The binder covers a surface of an HTH gntR-type domain-containing protein from Pseudomonadota, formed by two helical segments and the loop between them. The helices present charged and aliphatic side chains, while the loop contributes aromatic rings, a proline and accessible backbone groups. All structures and binding effects described here are computed predictions, and none should be taken as an experimental result.

Target sequence: MADDKTSEPMGPATASERVYREIKRLLMEEYWPRGTHLHPGKIAEMLSITKSSTAVREALYRLLGEGMVAHMEGRGFYVP

Starting design: SPPETAEELIRRFMEDYGMTFPYPFHRAERLPPEEKERMLRGVLAEVRRMEPEIRRVLRALEASGSDSRVVRRQKRVLREALRYLEEAER

Modelled complex:
Amino acid sequence: MADDKTSEPMGPATASERVYREIKRLLMEEYWPRGTHLHPGKIAEMLSITKSSTAVREALYRLLGEGMVAHMEGRGFYVP
Amino acid sequence: SPPETAEELIRRFMEDYGMTFPYPFHRAERLPPEEKERMLRGVLAEVRRMEPEIRRVLRALEASGSDSRVVRRQKRVLREALRYLEEAER
Repeated sequence: MADDKTSEPMGPATASERVYREIKRLLMEEYWPRGTHLHPGKIAEMLSITKSSTAVREALYRLLGEGMVAHMEGRGFYVP
Repeated sequence: SPPETAEELIRRFMEDYGMTFPYPFHRAERLPPEEKERMLRGVLAEVRRMEPEIRRVLRALEASGSDSRVVRRQKRVLREALRYLEEAER
């Protein structure tokens, strides 16, 4: 029987990672129409995964780098 | 004055109210029954308070004639919210 050193319990996904997956799912499902403002504080409240708007902002920056959201100075994050 | 498009209505509704509603009903479709019940019960008071606005938006979307994916999904979610509210009142 092989003894796998990687058998330690899987930790929970980070709040930022869970937020990222959920926002990405919502974008792919077209939950928001194009042009919808994605306010980090309101999204944190909406998802109830974390109270941290910083964790949501981190997720949105990942999505921005993937081309899934847009960002403009003065407007913030929005659905492209 | 002429009405905005259905998508503009949904965007404005979601920007004014909807970062926290109608998301619970959309999310609940993917939850195990126990978590679904807990989530929906947690927003019941808000749904009850918003019922007139939910009905107004749903009527406008139905009247729009739009068949876009985002409009179809929002109509479905708003109908589910109203159904849940009716069931909770029994």

The starting design meets this surface with helices 1, 2 and 4, and serves as the first lead. All substitutions are in the binder.

## Trial 1: position 14

The substitution p.Met14Leu is predicted to impair binding severely. In helix 1, Met14 rests against target Tyr31 and Trp32. Branched leucine may follow these rings less easily in this design, but the variant has no reliable pose to confirm that.

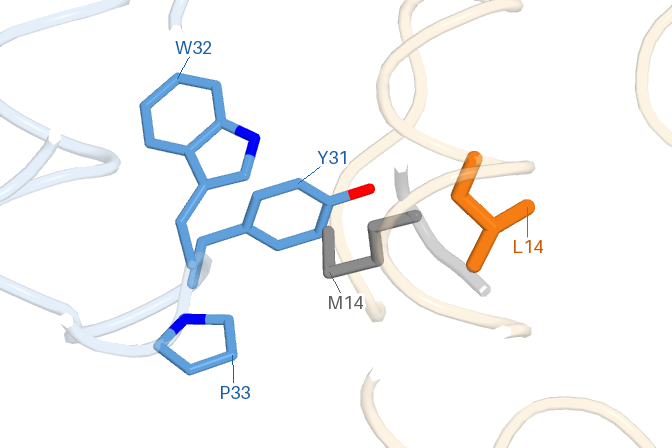
The p.Met14Leu variant is overlaid on the earlier pose near target Tyr31, Trp32 and Pro33, with the old side chain gray, the new one orange and target residues blue. Dashes in these pictures mark polar contacts in a single prediction; the text goes by what most predictions agree on, which may be fewer bonds.

## Trial 2: positions 15 and 27

With p.Glu15Asp and p.Arg27Ser, the design is expected to be a much weaker binder. Glu15 in helix 1 hydrogen-bonds to the backbone of target His37, and Arg27 in helix 2 forms a salt bridge with target Glu22. Aspartate is shorter and serine uncharged, but the complex cannot be placed with confidence and the two effects cannot be separated.

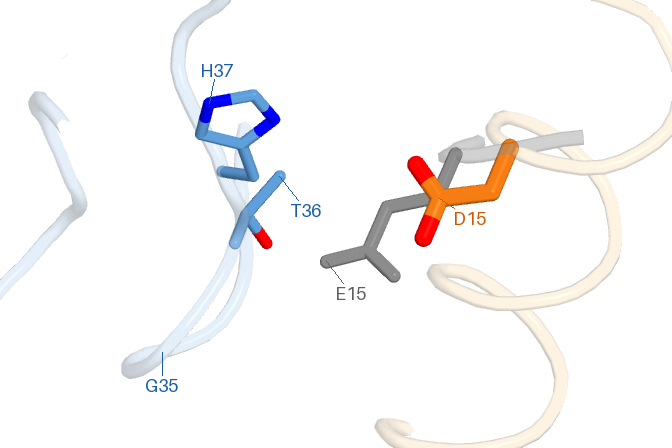
The p.Glu15Asp substitution is overlaid on the earlier pose beside target Gly35, Thr36 and His37.

## Trial 3: positions 10 and 30

Together, p.Ile10Asn and p.Arg30His are predicted to destabilize the complex greatly. Ile10 in helix 1 lies against target Pro33, while Arg30 in helix 2 pairs with target Glu22 and Glu29. No dependable pose emerges. Either added polarity against the proline or lost charge near the glutamates could be responsible.

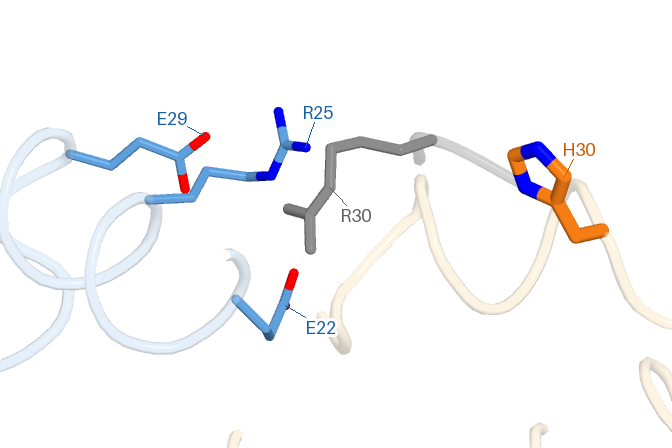
The p.Arg30His substitution is overlaid on the earlier pose near target Glu22, Arg25 and Glu29.

## Trial 4: position 22

The substitution p.Pro22Phe is expected to leave binding essentially unchanged. Pro22 in helix 2 only grazes target Tyr31, whereas phenylalanine presses against it. Elsewhere, binder Arg30 loses contact with target Glu22 and Arg25, and binder Arg69 loses its salt bridge to target Glu30, possibly offsetting the gain. The lead is unchanged.

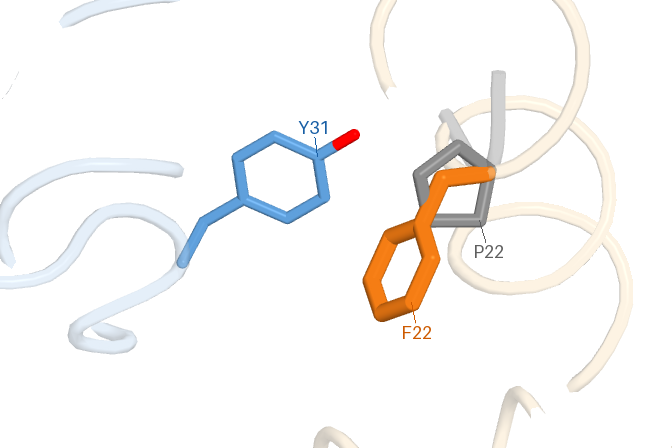
The p.Pro22Phe substitution is shown with target Tyr31.

## Trial 5: position 22

Introducing p.Pro22Lys is expected to hurt binding considerably. The glancing contact with target Tyr31 gives way to an unresolved arrangement. Since phenylalanine is tolerated, size alone is an unlikely cause, and the positive charge may suit this site poorly.

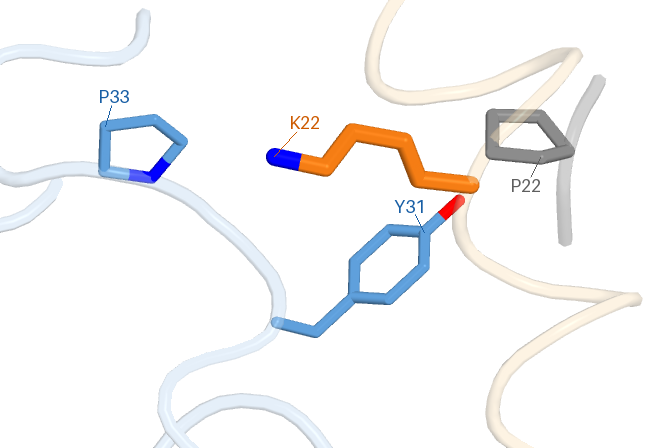
The p.Pro22Lys substitution is shown with target Tyr31 and Pro33.

## Trial 6: positions 20 and 24

A design carrying p.Thr20Ile and p.Pro24Ala is predicted to bind far more tightly. In helix 2, Thr20 touches target Met46, whereas Ile20 leans on target Glu45. Position 24 makes no consistent target contact with either residue. Isoleucine adds nonpolar surface and alanine may regularize the helix, but neither is tested alone. The gain comes despite the same Arg30 and Arg69 losses as in trial 4. Both substitutions enter the current lead.

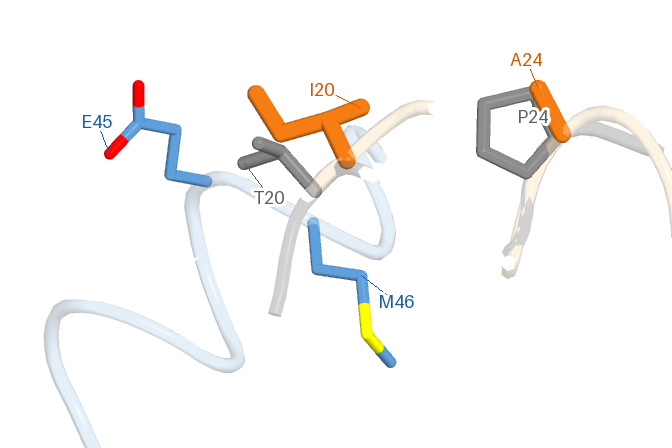
The p.Thr20Ile and p.Pro24Ala substitutions are shown with target Glu45 and Met46.

## Trial 7: positions 14 and 70

The pair p.Met14Arg and p.Val70Thr is predicted to impair binding sharply. Met14 contacts target Tyr31 and Trp32, and Val70 in helix 4 contacts target Pro33. Both changes bring polarity to a hydrophobic patch, which may explain why no credible pose is found.

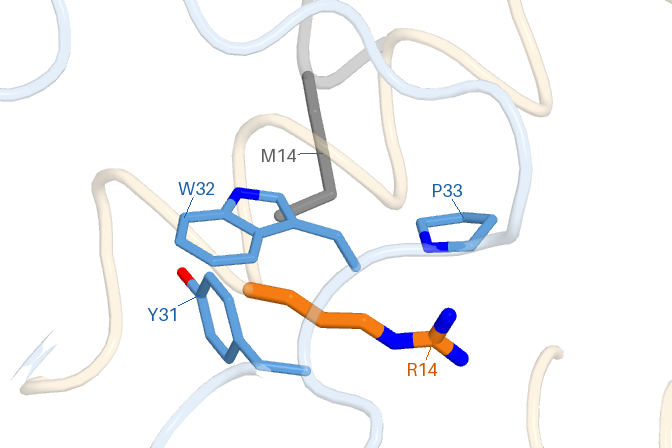
The p.Met14Arg substitution is overlaid on the earlier pose near target Tyr31, Trp32 and Pro33.

## Trial 8: positions 7 and 11

Combining p.Glu7Asp with p.Arg11Lys is expected to give a far weaker binder. In helix 1, Glu7 just brushes target Pro33, while Arg11 lies along target Pro33, Gly35 and Thr36. The variant's placement is uncertain. Both charges are preserved, so side-chain length or shape may matter here.

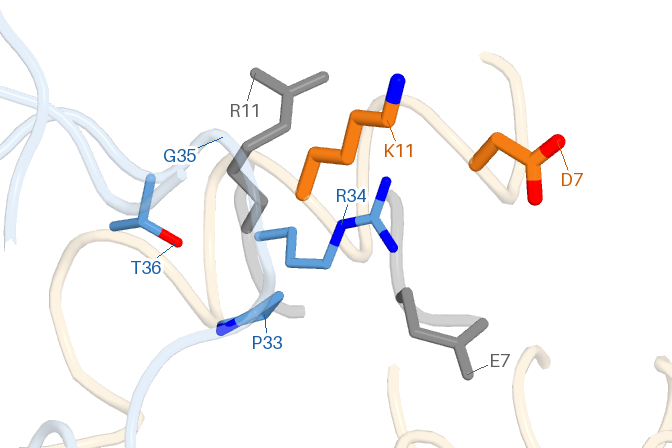
The p.Arg11Lys and p.Glu7Asp substitutions are overlaid on the earlier pose beside target Pro33, Arg34, Gly35 and Thr36.

## Trial 9: positions 11 and 15

The substitutions p.Arg11Asp and p.Glu15His are predicted to destabilize the complex markedly. In the current lead, Arg11 follows the target loop, and Glu15 touches target Thr36 and His37, with hydrogen bonds involving the His37 backbone and target Lys42. Aspartate lacks arginine's reach and histidine lacks the carboxylate, but without a trustworthy pose either explanation remains tentative.

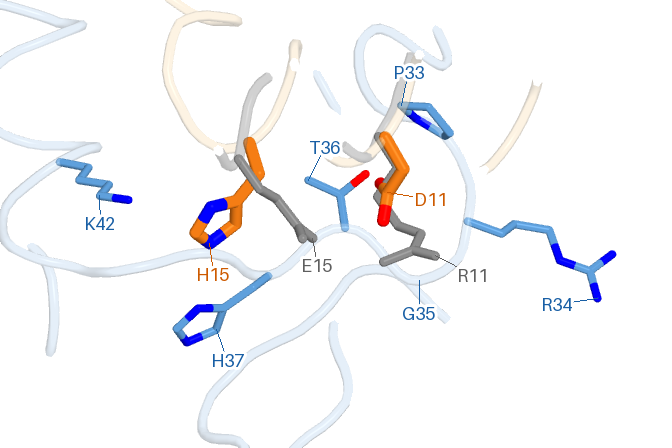
The p.Glu15His and p.Arg11Asp substitutions are overlaid on the earlier pose along target Pro33 to His37 and Lys42.

## Trial 10: position 23

With p.Tyr23His, the design is predicted to bind much more weakly. Tyr23 in helix 2 hydrogen-bonds to target Glu22 and, through a backbone interaction, to Tyr31, while nestling against target Leu26, Met46 and Leu47. The variant yields no reliable pose. The smaller, more polar histidine probably cannot both fill this site and reach the glutamate.

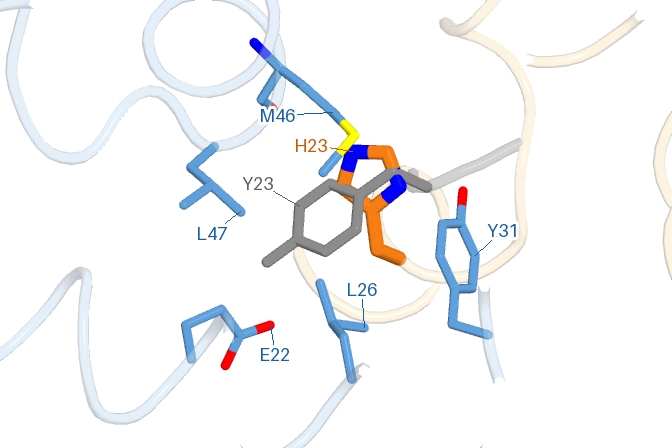
The p.Tyr23His substitution is overlaid on the earlier pose among target Glu22, Leu26, Tyr31, Met46 and Leu47.

## Trial 11: position 30

A large loss in predicted binding follows p.Arg30Ile. In the current lead, Arg30 forms a salt bridge with target Glu29 while sitting near the like-charged target Arg25. Isoleucine removes both attraction and repulsion, and no well-defined complex results. Consistent with trial 3, the long cationic side chain appears worth more than the repulsion costs.

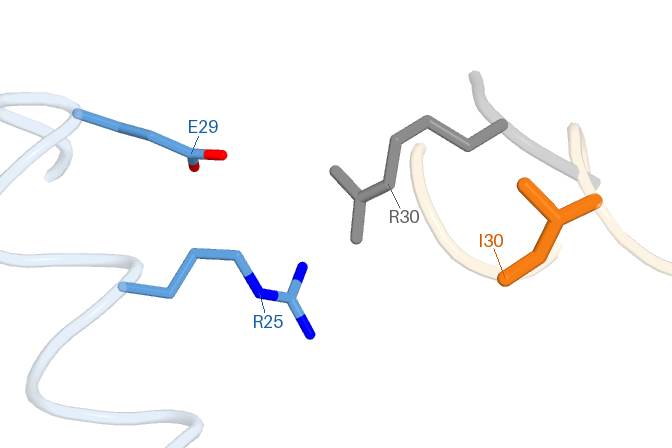
The p.Arg30Ile substitution is overlaid on the earlier pose near target Arg25 and Glu29.

## Trial 12: position 14

Applied to the current lead, p.Met14Leu is expected to help binding. Leucine keeps the contact with target Tyr31 but gives up Trp32. Binder Arg11 also leaves target Pro33, and binder Arg73 loses its hydrogen bond to the target Glu30 backbone, so the contacts do not explain the gain. The contrast with trial 1 suggests that the effect of leucine depends on the changes at positions 20 and 24. Leu14 is carried forward.

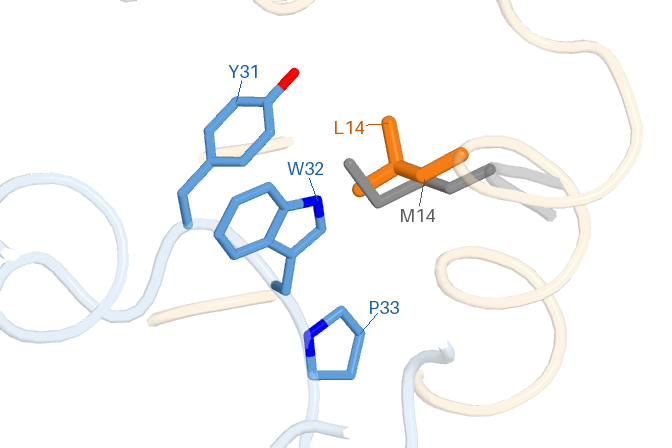
The p.Met14Leu substitution is shown with target Tyr31, Trp32 and Pro33.

## Trial 13: positions 15 and 74

The variant with p.Glu15Asp and p.Gln74Tyr is expected to be a weaker binder. Asp15 retains only the backbone hydrogen bond with target Lys42, losing the contacts with target Thr36 and His37. In helix 4, Tyr74 turns a marginal contact with target Tyr31 into packing and a hydrogen bond to its backbone, and binder Tyr23 also gains contact with that residue. These additions apparently fail to compensate, and the current lead stands.

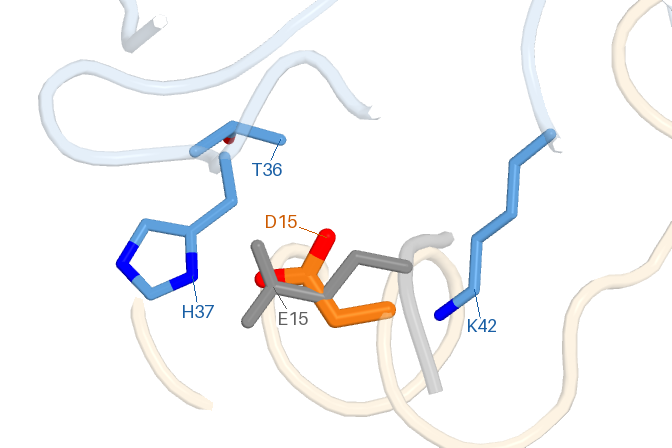
The p.Glu15Asp substitution is shown with target Thr36, His37 and Lys42.

## Trial 14: positions 15 and 77

Pairing p.Glu15Asp with p.Val77Leu is predicted to improve binding. Here Asp15 keeps all the contacts of glutamate and adds a salt bridge to target Lys42. Leu77 in helix 4 lightly touches target Tyr31, where valine has no consistent contact, and binder Arg30 regains its salt bridge to target Glu22. Given trials 2 and 13, the value of aspartate may depend on its context, and neither substitution can be credited alone. Both join the current lead.

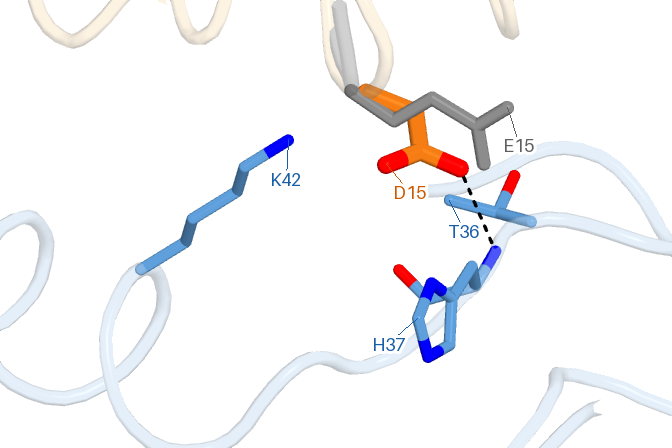
The p.Glu15Asp substitution is shown beside target Thr36, His37 and Lys42.

## Trial 15: positions 45 and 74

Together, p.Ala45Pro and p.Gln74Tyr are expected to hurt binding. Position 45 in helix 3 stays clear of the target, although proline could distort that helix. Tyr74 preserves the hydrogen bond to the target Tyr31 backbone and adds packing. Binder Arg30 and Arg73 gain polar contacts with target Glu29 and Glu30, respectively, but binder Asp15 loses its Thr36 contact and Lys42 salt bridge. Both Tyr74 variants thus have fewer contacts at position 15, though neither isolates the tyrosine. The current lead is retained.

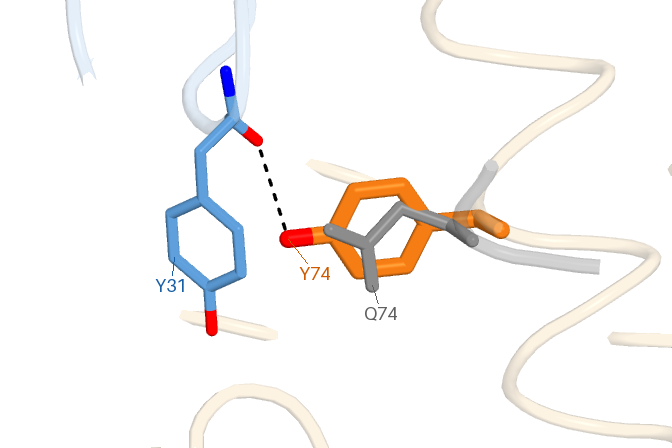
The p.Gln74Tyr substitution is shown with target Tyr31.

## Trial 16: position 22

The substitution p.Pro22Val is predicted to destabilize the complex. Valine sits more fully against target Tyr31 than proline does, and binder Arg11 gains a hydrogen bond to the target Arg34 backbone, but binder Asp15 loses contact with target Thr36. As with phenylalanine, closer packing here brings no predicted benefit. The substitution is not kept.

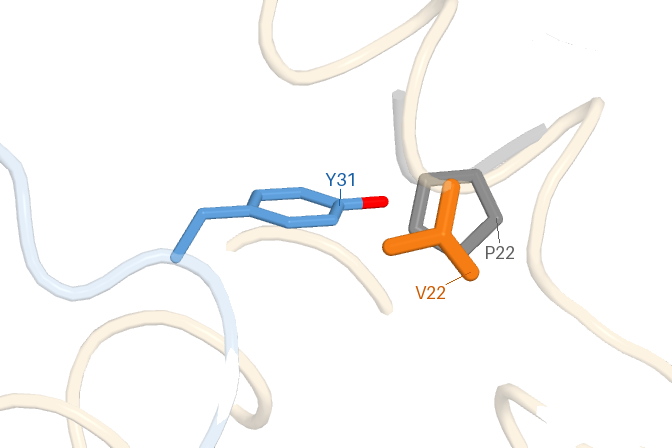
The p.Pro22Val substitution is shown with target Tyr31.

## Final design and target preferences

The best design is that of trial 14, carrying p.Met14Leu, p.Glu15Asp, p.Thr20Ile, p.Pro24Ala and p.Val77Leu. It is predicted to bind far more tightly than the starting design, with a confidently modelled interface.

Final sequence: SPPETAEELIRRFLDDYGMIFPYAFHRAERLPPEEKERMLRGVLAEVRRMEPEIRRVLRALEASGSDSRVVRRQKRLLREALRYLEEAER

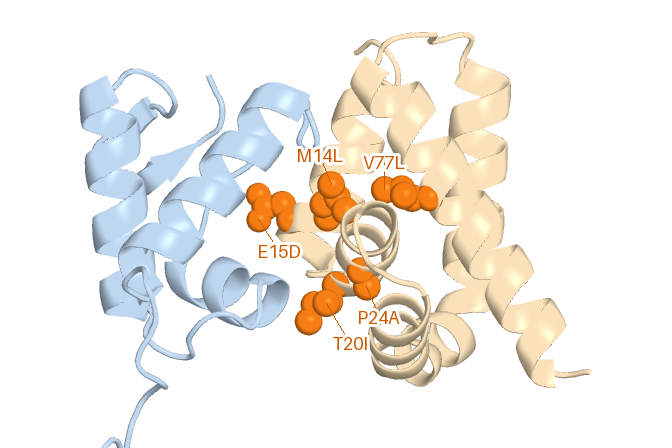
The whole final complex is shown with the target pale blue, the binder pale orange and side chains that differ from the start as orange spheres.

The predictions favor tyrosine at binder position 23, joining target Glu22 to the hydrophobic site of Leu26, Met46 and Leu47, and arginine at 30, within reach of target Glu22 or Glu29. Single replacements support these two most directly. Largely on the evidence of paired substitutions, they also favor nonpolar residues at 10 and 70 against target Pro33, at 14 near Tyr31, and at 20 against Glu45 and Met46, together with alanine at 24 and leucine at 77. The target loop appears to suit arginine at 11 and a carboxylate at 15, near His37 and Lys42. Binder His26, Arg69, Arg73 and Gln74 complete the interface around target Glu29 and Tyr31.

The predictions argue against polar groups on the hydrophobic patches, shorter side chains at 11, 23 and 30, and lysine or valine at 22. Extra packing on target Tyr31 is not favored when it comes with lost contacts at binder position 15.